Side-chain chemistry of an antibody against a PilZ domain

How does a binder cover a surface where arginines, glutamates, nonpolar side chains and exposed backbone lie close together? Each polar group it buries gives up water, and that cost must be repaid. This is the problem posed by our target, a PilZ domain-containing protein from Methylobacterium. All structures and binding effects here are a model's presumably reasonable guesses, not measurements.

Target sequence: MGLVSARTDGHPGSRGEIILASRSPVVECRVLALTATGATLAVPAGTVVTDAITLAIAGEFVMRRCRVVWRRHRRLGVAFELPV

Starting antibody Fv: VH: QVQLVQSGAEVKKPGASVKVSCKASGYTGTFLSMHWVRQAPGQGLEWMGRISVFGGNTKYAPRLQDRVTMTRDTSTSTVYMELSSLRSEDTAVYYCARGVPDSYGDLAYWGQGTTVTVSS VL: DVVMTQSPLSLPVTLGQPASISCKSSQSLLEDFGYQGLNWFQQRPGQSPRRLIYEASNRASGVPDRFSGSGSGTDFTLKISRVEAEDVGVYYCMQDLQYPYTFGQGTRLEIK

Backbone model:
């Protein structure tokens, strides 16, 4: 769920920032796939993030609370948490 | 439309510090980084560092990391670059620059530049 | 640091003739998800730099179609199909794949 095709036209997804718990460095990322329910993120090698993250996407005015649902080398899959 | 407006020219003596401001107006794109690039007279472009406008995290060029500090004021959409222990080699035009939300390349939008002259 | 090497550094061109500028990076600028971190900038005399090309081949908004970018990996080219008087200035390639961002030395284009 939340899976979409990676871009195939040579354009990566939007720039993003992963915001971790207080005072941690922001992790810069690319949003490779985005749906209403989740995203696939490209992250730097060796990136370690918690299971709960906040995602800021370039050009959006709100941040998205996310849960990490899978991890692979330089990739994260996240699911958006809906507002209560 | 986005405009990046920088503070005015500065003349400094060696050993002083300079703080240059860059104010974004129009669309603010709160989740974009601001970068600083300088250009000595007759020379090429040198990337100095960036600040995440929302998170405040910085990354500095290794050659400058001991002397450069970048800060921001999100309430005024302004970022600042401070360079300390100035030398004559720091004489340059200092630019701020950023990406745009619908572009995947960086440094799409540049300020007008701030001339800093360091002379004894 | 990624080293960006431009050639030529000085480029005199006759009005209406094509121009070509080479940029080589010391390591590949291509990510496995397809991003290519190569950009071209124009700096006219007395002005701030202006982005011409992003992701190696995409023309920035407002850039005339006589400008084109090509190349992949480590070898990149900026072409101007017919040079106009307003094209005088210095052209820089830059990589935005990793920090520090690094620029080529610049290519000064002049009308001869």
């Amino acid at each position: 769920m939340g899976l979409v095709s990676a871009r195939t036209d040579g354009h990566p997804g939007s720039r993003g920032e992963i915001i971790l718990a207080s005072r941690s460095p922001v992790v810069e990322c690319r949003v490779l796939a985005l749906t209403a329910t989740g995203a696939t993120l490209a992250v730097p090698a060796g990136t370690v993030v918690t299971d709960a993250i906040t995602l800021a996407i370039a050009g959006e005015f709100v941040m998205r609370r996310c849960r990490v649902v899978w991890r692979r080398h330089r990739r994260l899959g996240v699911a958006f948490e809906l507002p209560v | 439309q986005v405009q990046l407006v920088q503070s005015g020219a500065e003349v400094k003596k060696p050993g002083a510090s300079v703080k240059v401001s860059c104010k974004a107006s129009g669309y603010t794109g709160t989740f974009l980084s601001m970068h600083w690039v300088r250009q000595a007279p007759g020379q090429g472009l040198e990337w100095m560092g960036r600040i995440s406008v929302f998170g405040g995290n910085t990354k500095y060029a290794p050659r400058l990391q001991d002397r450069v500090t970048m800060t921001r004021d999100t309430s005024t959409s302004t970022v600042y670059m401070e360079l300390s222990s100035l030398r004559s080699e720091d004489t340059a035009v200092y630019y701020c620059a950023r990406g745009v939300p619908d572009s995947y390349g960086d440094l799409a939008y540049w300020g007008q530049g701030t001339t800093v002259t360091v002379s004894s | 640091d990624v080293v960006m090497t431009q050639s030529p550094l000085s480029l005199p061109v006759t009005l209406g003739q094509p121009a070509s500028i080479s940029c080589k990076s010391s390591q590949s600028l291509l990510e496995d998800f397809g991003y290519q971190g190569l950009n071209w900038f124009q700096q006219r005399p007395g002005q701030s730099p202006r982005r011409l090309i992003y992701e190696a081949s995409n023309r920035a908004s407002g850039v005339p179609d006589r400008f084109s970018g090509s190349g992949s990996g480590t070898d990149f080219t900026l072409k101007i199909s017919r040079v106009e008087a307003e094209d005088v200035g210095v052209y820089y390639c830059m990589q935005d794949l990793q920090y520090p961002y690094t620029f080529g030395q610049g290519t000064r284009l002049e009308i001869k």

Binder residues are marked HC for heavy chain or LC for light chain, and unmarked residues belong to the target. Numbering runs sequentially along each chain. Every trial modifies the incumbent, the best design so far, and is compared with it.

Trial 1 combines F to L at HC position 31, G to A at HC position 55 and D to G at LC position 96. Predicted direction of binding: downward. In the incumbent, HC F31 rests on target A56 and I57, LC D96 forms a salt bridge with R15, and HC G55 has no lasting partner. The variant cannot be placed reliably, so lost packing and lost charge are only possible causes. The starting design stays.

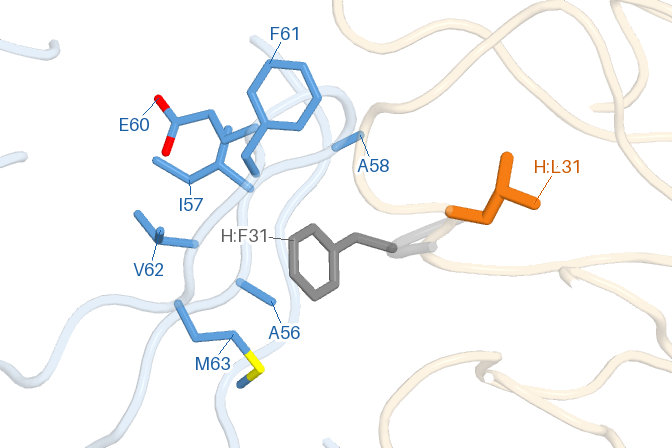
F to L at HC position 31, with the old side chain gray, the new one orange, and target residues including A56 and I57 blue. Here and below, any dashes link polar atoms that lie close in one sampled model; the text goes by what most predictions agree on, which may be fewer bonds.

Trial 2 makes F to D at LC position 33, in which event predicted affinity increases. The phenylalanine lay against target R30, L32 and A42. Aspartate still touches L32 and forms a salt bridge with R30, suggesting that this spot rewards a complementary charge more than a ring. Elsewhere, HC T30 and HC S103 gain hydrogen bonds to target backbone. This becomes the incumbent.

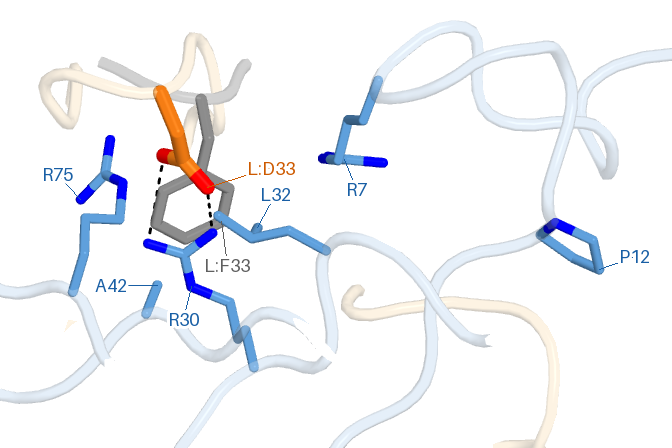
F to D at LC position 33, beside target R30, L32 and A42.

As for trial 3, S to I at HC position 103, the design is predicted to bind far worse. HC S103 makes a backbone-to-backbone hydrogen bond with target G13. A branched, nonpolar side chain might disturb that close approach, but the variant has no dependable pose to show it. Serine stays.

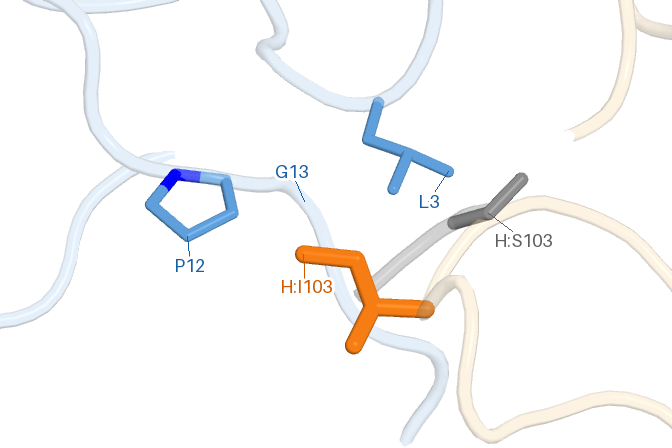
S to I at HC position 103, laid onto the incumbent's pose near target P12 and G13.

Trial 4 combines P to M at HC position 101, D to S at HC position 102 and Y to F at LC position 35. Predicted binding moves sharply downward. HC P101 had bonded through its backbone to target S14 and rested on A58 and G59, HC D102 only grazed the target, and LC Y35 lay against R30. Losing proline may loosen the loop, but the new pose is uncertain and no mutation is isolated. None is kept.

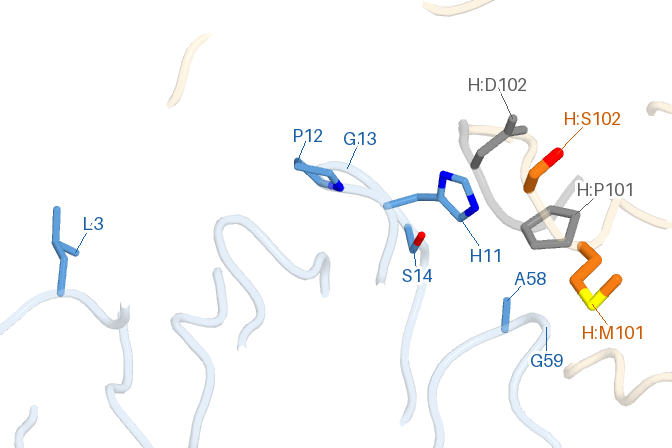
P to M at HC position 101 and D to S at HC position 102, near target S14, A58 and G59.

With D to N at HC position 106, in trial 5, affinity is expected to decrease greatly. HC D106 forms a salt bridge with target R15. Asparagine has nearly the same shape without the charge, so the charge probably matters, although the variant's contacts cannot be read reliably. Aspartate stays.

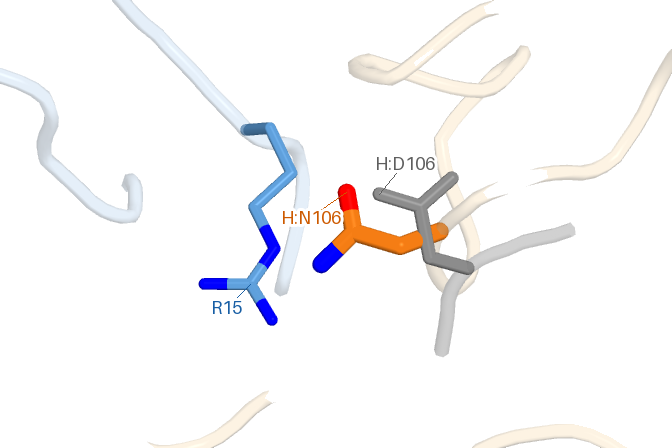
D to N at HC position 106, beside target R15.

As for trial 6, S to R at HC position 52, modelled binding ends up far worse. The small serine hydrogen-bonds to target E17. Arginine could in principle pair with a glutamate, yet no trustworthy pose emerges, perhaps because there is too little room. The incumbent stands.

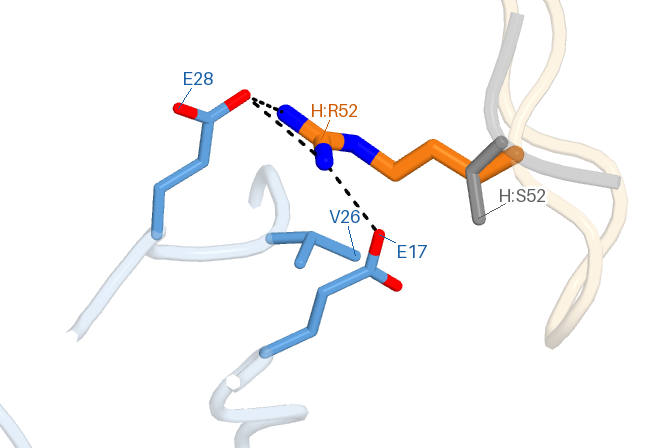
S to R at HC position 52, near target E17, V26 and E28.

Trial 7 makes N to D at HC position 57. Predicted direction of binding: strongly upward. Asparagine simply leaned on target V26, whereas aspartate touches P25 as well and hydrogen-bonds to the V26 backbone. HC S52 also settles against V26. A carboxylate is a good acceptor for a backbone NH, which plausibly explains the gain. This becomes the incumbent.

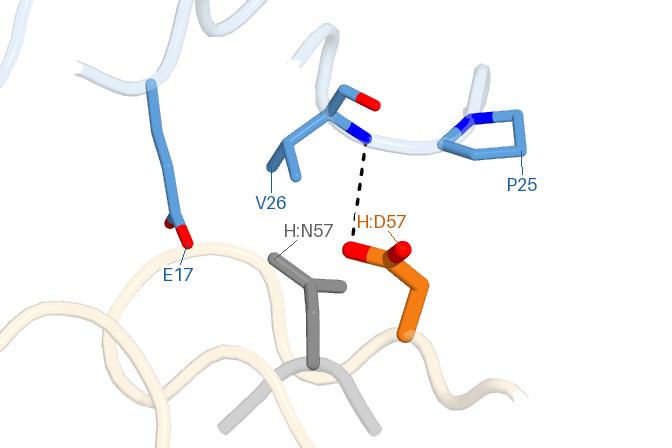
N to D at HC position 57, beside target P25 and V26.

In the event of T to I at HC position 30, trial 8, predicted affinity stays about level. Both residues make backbone hydrogen bonds with target G59 and E60. Isoleucine gives up threonine's side-chain bond to the E60 backbone but spreads onto A56, F61, V62 and M63. Elsewhere, LC E55 loses a salt bridge with R7. Gains and losses seem to cancel, and the incumbent stays.

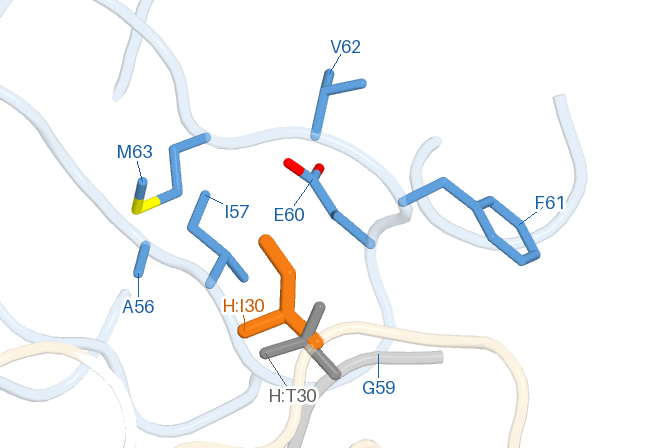
T to I at HC position 30, near target A56, E60, F61 and M63.

Trial 9 joins T to I at HC position 30 with F to M at HC position 54 and G to T at HC position 55, and the design is predicted to bind better. HC I30 again covers the patch around target F61. HC M54 keeps phenylalanine's contact with M63, leaves A56, and bonds through its backbone to R23. HC T55 rests on I19 and V26, where glycine only brushed V26. Given trial 8, the gain likely involves HC positions 54 and 55, whose shares cannot be separated. All three mutations are carried forward.

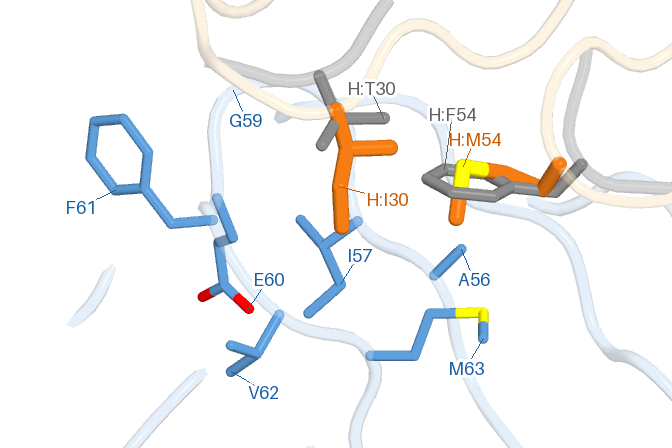
T to I at HC position 30 and F to M at HC position 54, near target A56, F61 and M63.

Trial 10 combines M to G at HC position 54, E to D at LC position 31 and Y to A at LC position 99. Computed binding goes steeply downward. HC G54 scarcely reaches target M63, and LC A99 loses tyrosine's hydrogen bond and packing with E28. LC D31 retains the salt bridges with R30 and R74, so the two deeper truncations are the likelier causes, though neither is isolated. The incumbent stands.

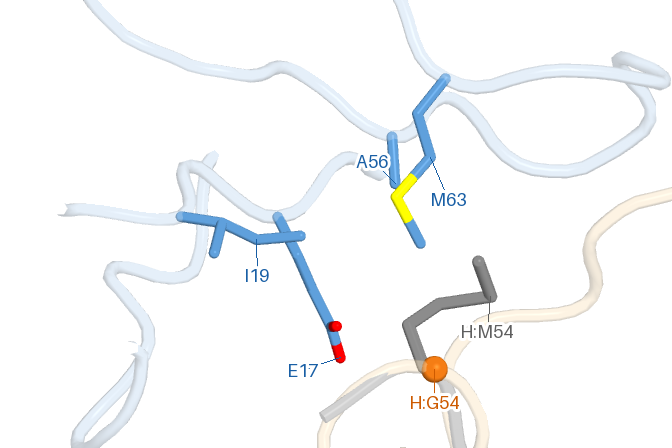
M to G at HC position 54, near target I19, A56 and M63.

With L to Y at HC position 32, in trial 11, affinity is expected to decrease. Leucine nestles among target R15, G16, E17, A56 and A58, while tyrosine holds no consistent contact. HC F31 gains packing as HC I30 loses some, suggesting that the larger ring does not fit and shifts the loop. Leucine stays.

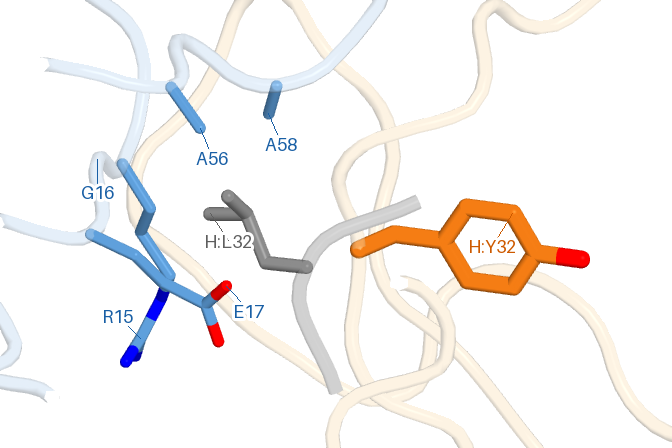
L to Y at HC position 32, among target R15, G16, E17, A56 and A58.

As for trial 12, T to W at HC position 55, predicted binding ends up worse. Tryptophan keeps target I19 and V26 and adds M63. However, HC D57 loses its bond to the V26 backbone and HC D106 its salt bridge with R15. The extra bulk apparently buys packing at the expense of polar contacts. Threonine stays.

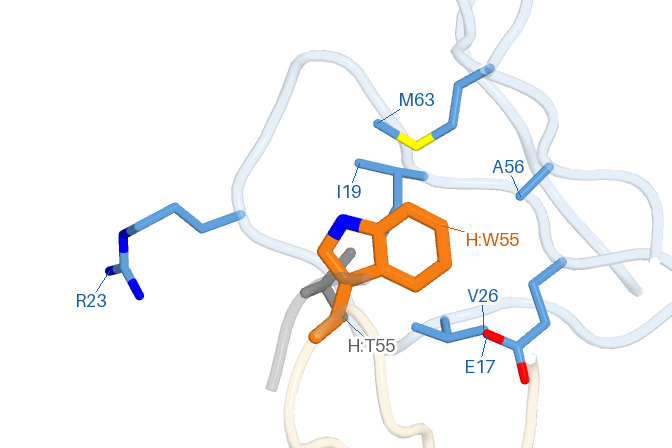
T to W at HC position 55, near target I19, V26 and M63.

Trial 13 makes D to M at HC position 57. Predicted direction of binding: downward. Methionine still touches target P25 and V26 but lacks aspartate's hydrogen bonds to S24 and the V26 backbone. The salt bridge from HC D106 to R15 also goes. As in trial 7, packing alone seems the poorer option here, and aspartate stays.

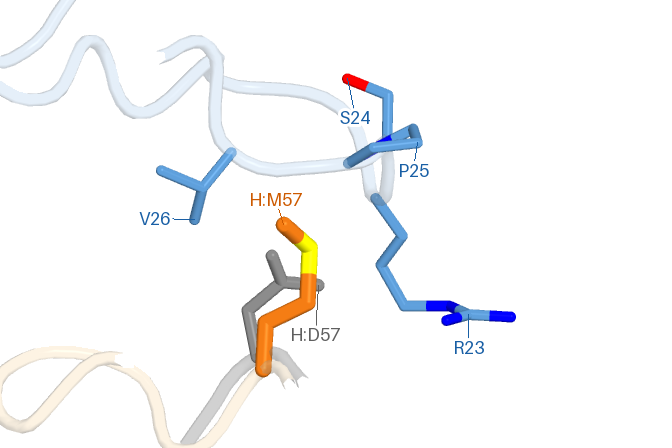
D to M at HC position 57, beside target S24, P25 and V26.

Trial 14 brings S to L at HC position 52, S to D at HC position 103 and D to G at LC position 32, in which event predicted affinity decreases. HC L52 trades the hydrogen bond to target E17 for packing against E17, V26 and E28. LC G32 loses the salt bridges with R74 and R75, while HC D103 keeps the backbone bond to G13. Covering glutamates with leucine may be costly, but the blame cannot be apportioned. None is kept.

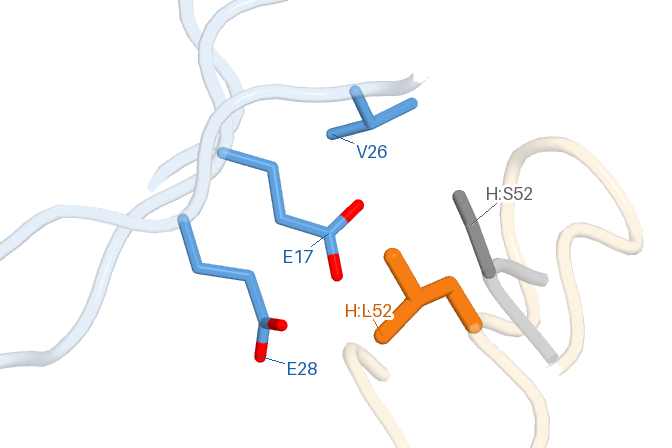
S to L at HC position 52, near target E17, V26 and E28.

As for trial 15, with D to G at LC position 32, D to Y at LC position 33 and N to K at LC position 58, the design is modelled to bind worse. Removing the aspartates removes their salt bridges with target R30, R74 and R75. LC G32 merely skims R75, and LC Y33 finds no stable partner, nor does either residue at LC position 58. Losing negative charge beside the arginines is a reasonable explanation. The incumbent stands.

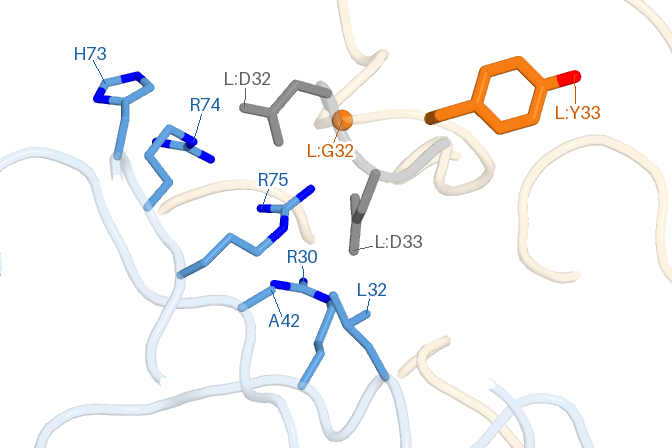
D to G at LC position 32 and D to Y at LC position 33, near target R30, R74 and R75.

Trial 16 makes D to N at LC position 32. Predicted change in binding: essentially none. The salt bridges with target R74 and R75 give way to packing against R74 and hydrogen bonds to R75. In contrast to HC position 106, a neutral amide appears sufficient here, perhaps because acidic neighbors remain. The incumbent is retained.

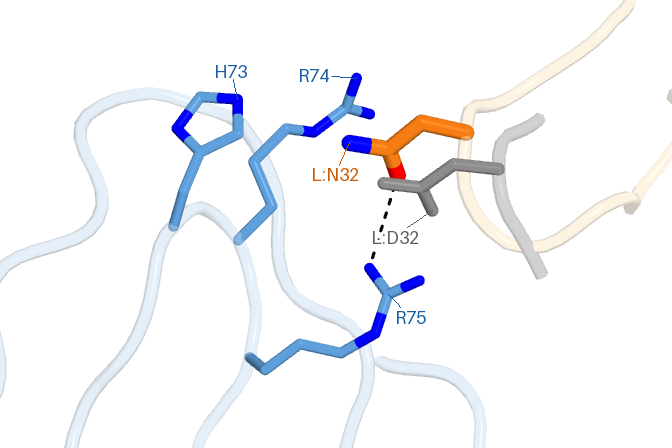
D to N at LC position 32, beside target H73, R74 and R75.

With I to T at HC position 30, in trial 17, affinity is expected to stay roughly put. Isoleucine's broad packing and backbone pairing give way to a hydrogen bond from threonine to the backbone of target E60. This agrees with trial 8: wider contact need not improve predicted binding. Isoleucine stays.

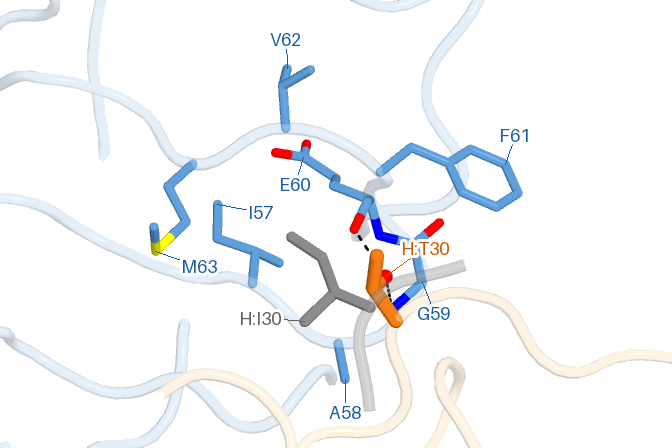
I to T at HC position 30, near target G59, E60 and F61.

Trial 18 combines S to R at HC position 52, D to T at HC position 57 and D to Q at HC position 102, and predicted binding ends up far worse. HC S52 had bonded to target E17, and HC D57 to S24 and V26, while HC D102 made only glancing contact. No reliable pose is available to explain the result, though the arginine alone did great harm in trial 6. None is kept.

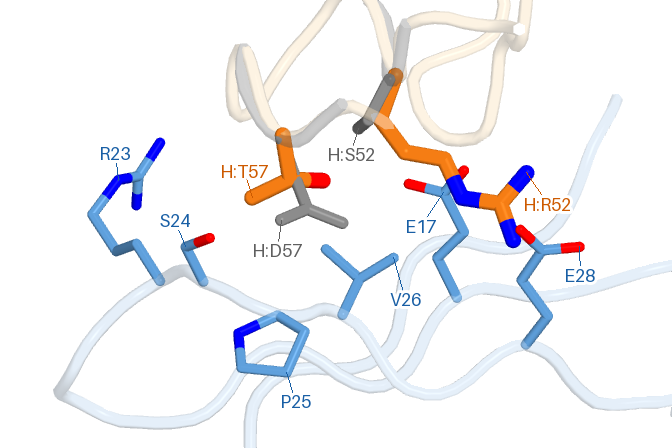
S to R at HC position 52 and D to T at HC position 57, laid onto the incumbent's pose near target E17, S24 and V26.

The best design overall is that of trial 9, predicted to bind far better than the start, with a confidently modelled interface. It differs from the start by LC D33 and by HC I30, HC M54, HC T55 and HC D57.

Its sequence: VH: QVQLVQSGAEVKKPGASVKVSCKASGYTGIFLSMHWVRQAPGQGLEWMGRISVMTGDTKYAPRLQDRVTMTRDTSTSTVYMELSSLRSEDTAVYYCARGVPDSYGDLAYWGQGTTVTVSS VL: DVVMTQSPLSLPVTLGQPASISCKSSQSLLEDDGYQGLNWFQQRPGQSPRRLIYEASNRASGVPDRFSGSGSGTDFTLKISRVEAEDVGVYYCMQDLQYPYTFGQGTRLEIK

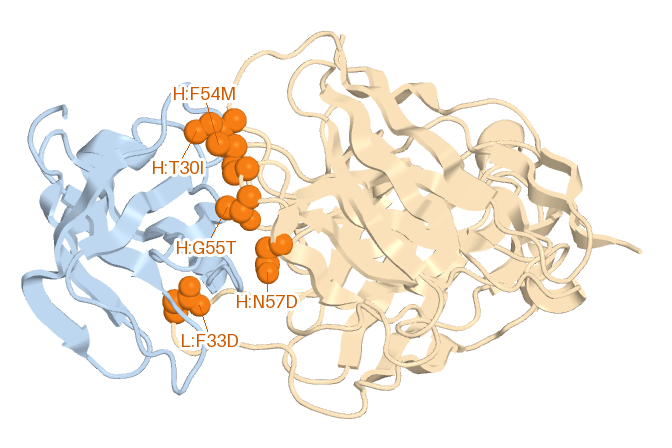
The whole final complex, with the target pale blue, the binder pale orange, and side chains that differ from the start as orange spheres.

What does this target want? The predictions first favor acidic side chains facing its arginines, most clearly HC D106 at R15 and LC D33 at R30. LC E31 and LC D96 add salt bridges, though neither is tested alone, and LC position 32 accepts aspartate or asparagine.

They also favor compact hydrogen-bonding groups: aspartate at HC position 57 for target S24 and the V26 backbone, and serine at HC position 52 for E17. In the model, HC R50 and LC Y99 hold E28, while HC P101, HC S103 and HC Y104 bond through their backbones along G13 to R15.

For packing, the predictions favor moderate size, with leucine at HC position 32 and the pair of HC M54 and HC T55 over target M63, I19 and V26. HC position 30 takes isoleucine or threonine. They argue against bulky replacements at HC positions 32, 52 and 55, isoleucine at HC position 103, and removing the carboxylate at HC position 57 or 106.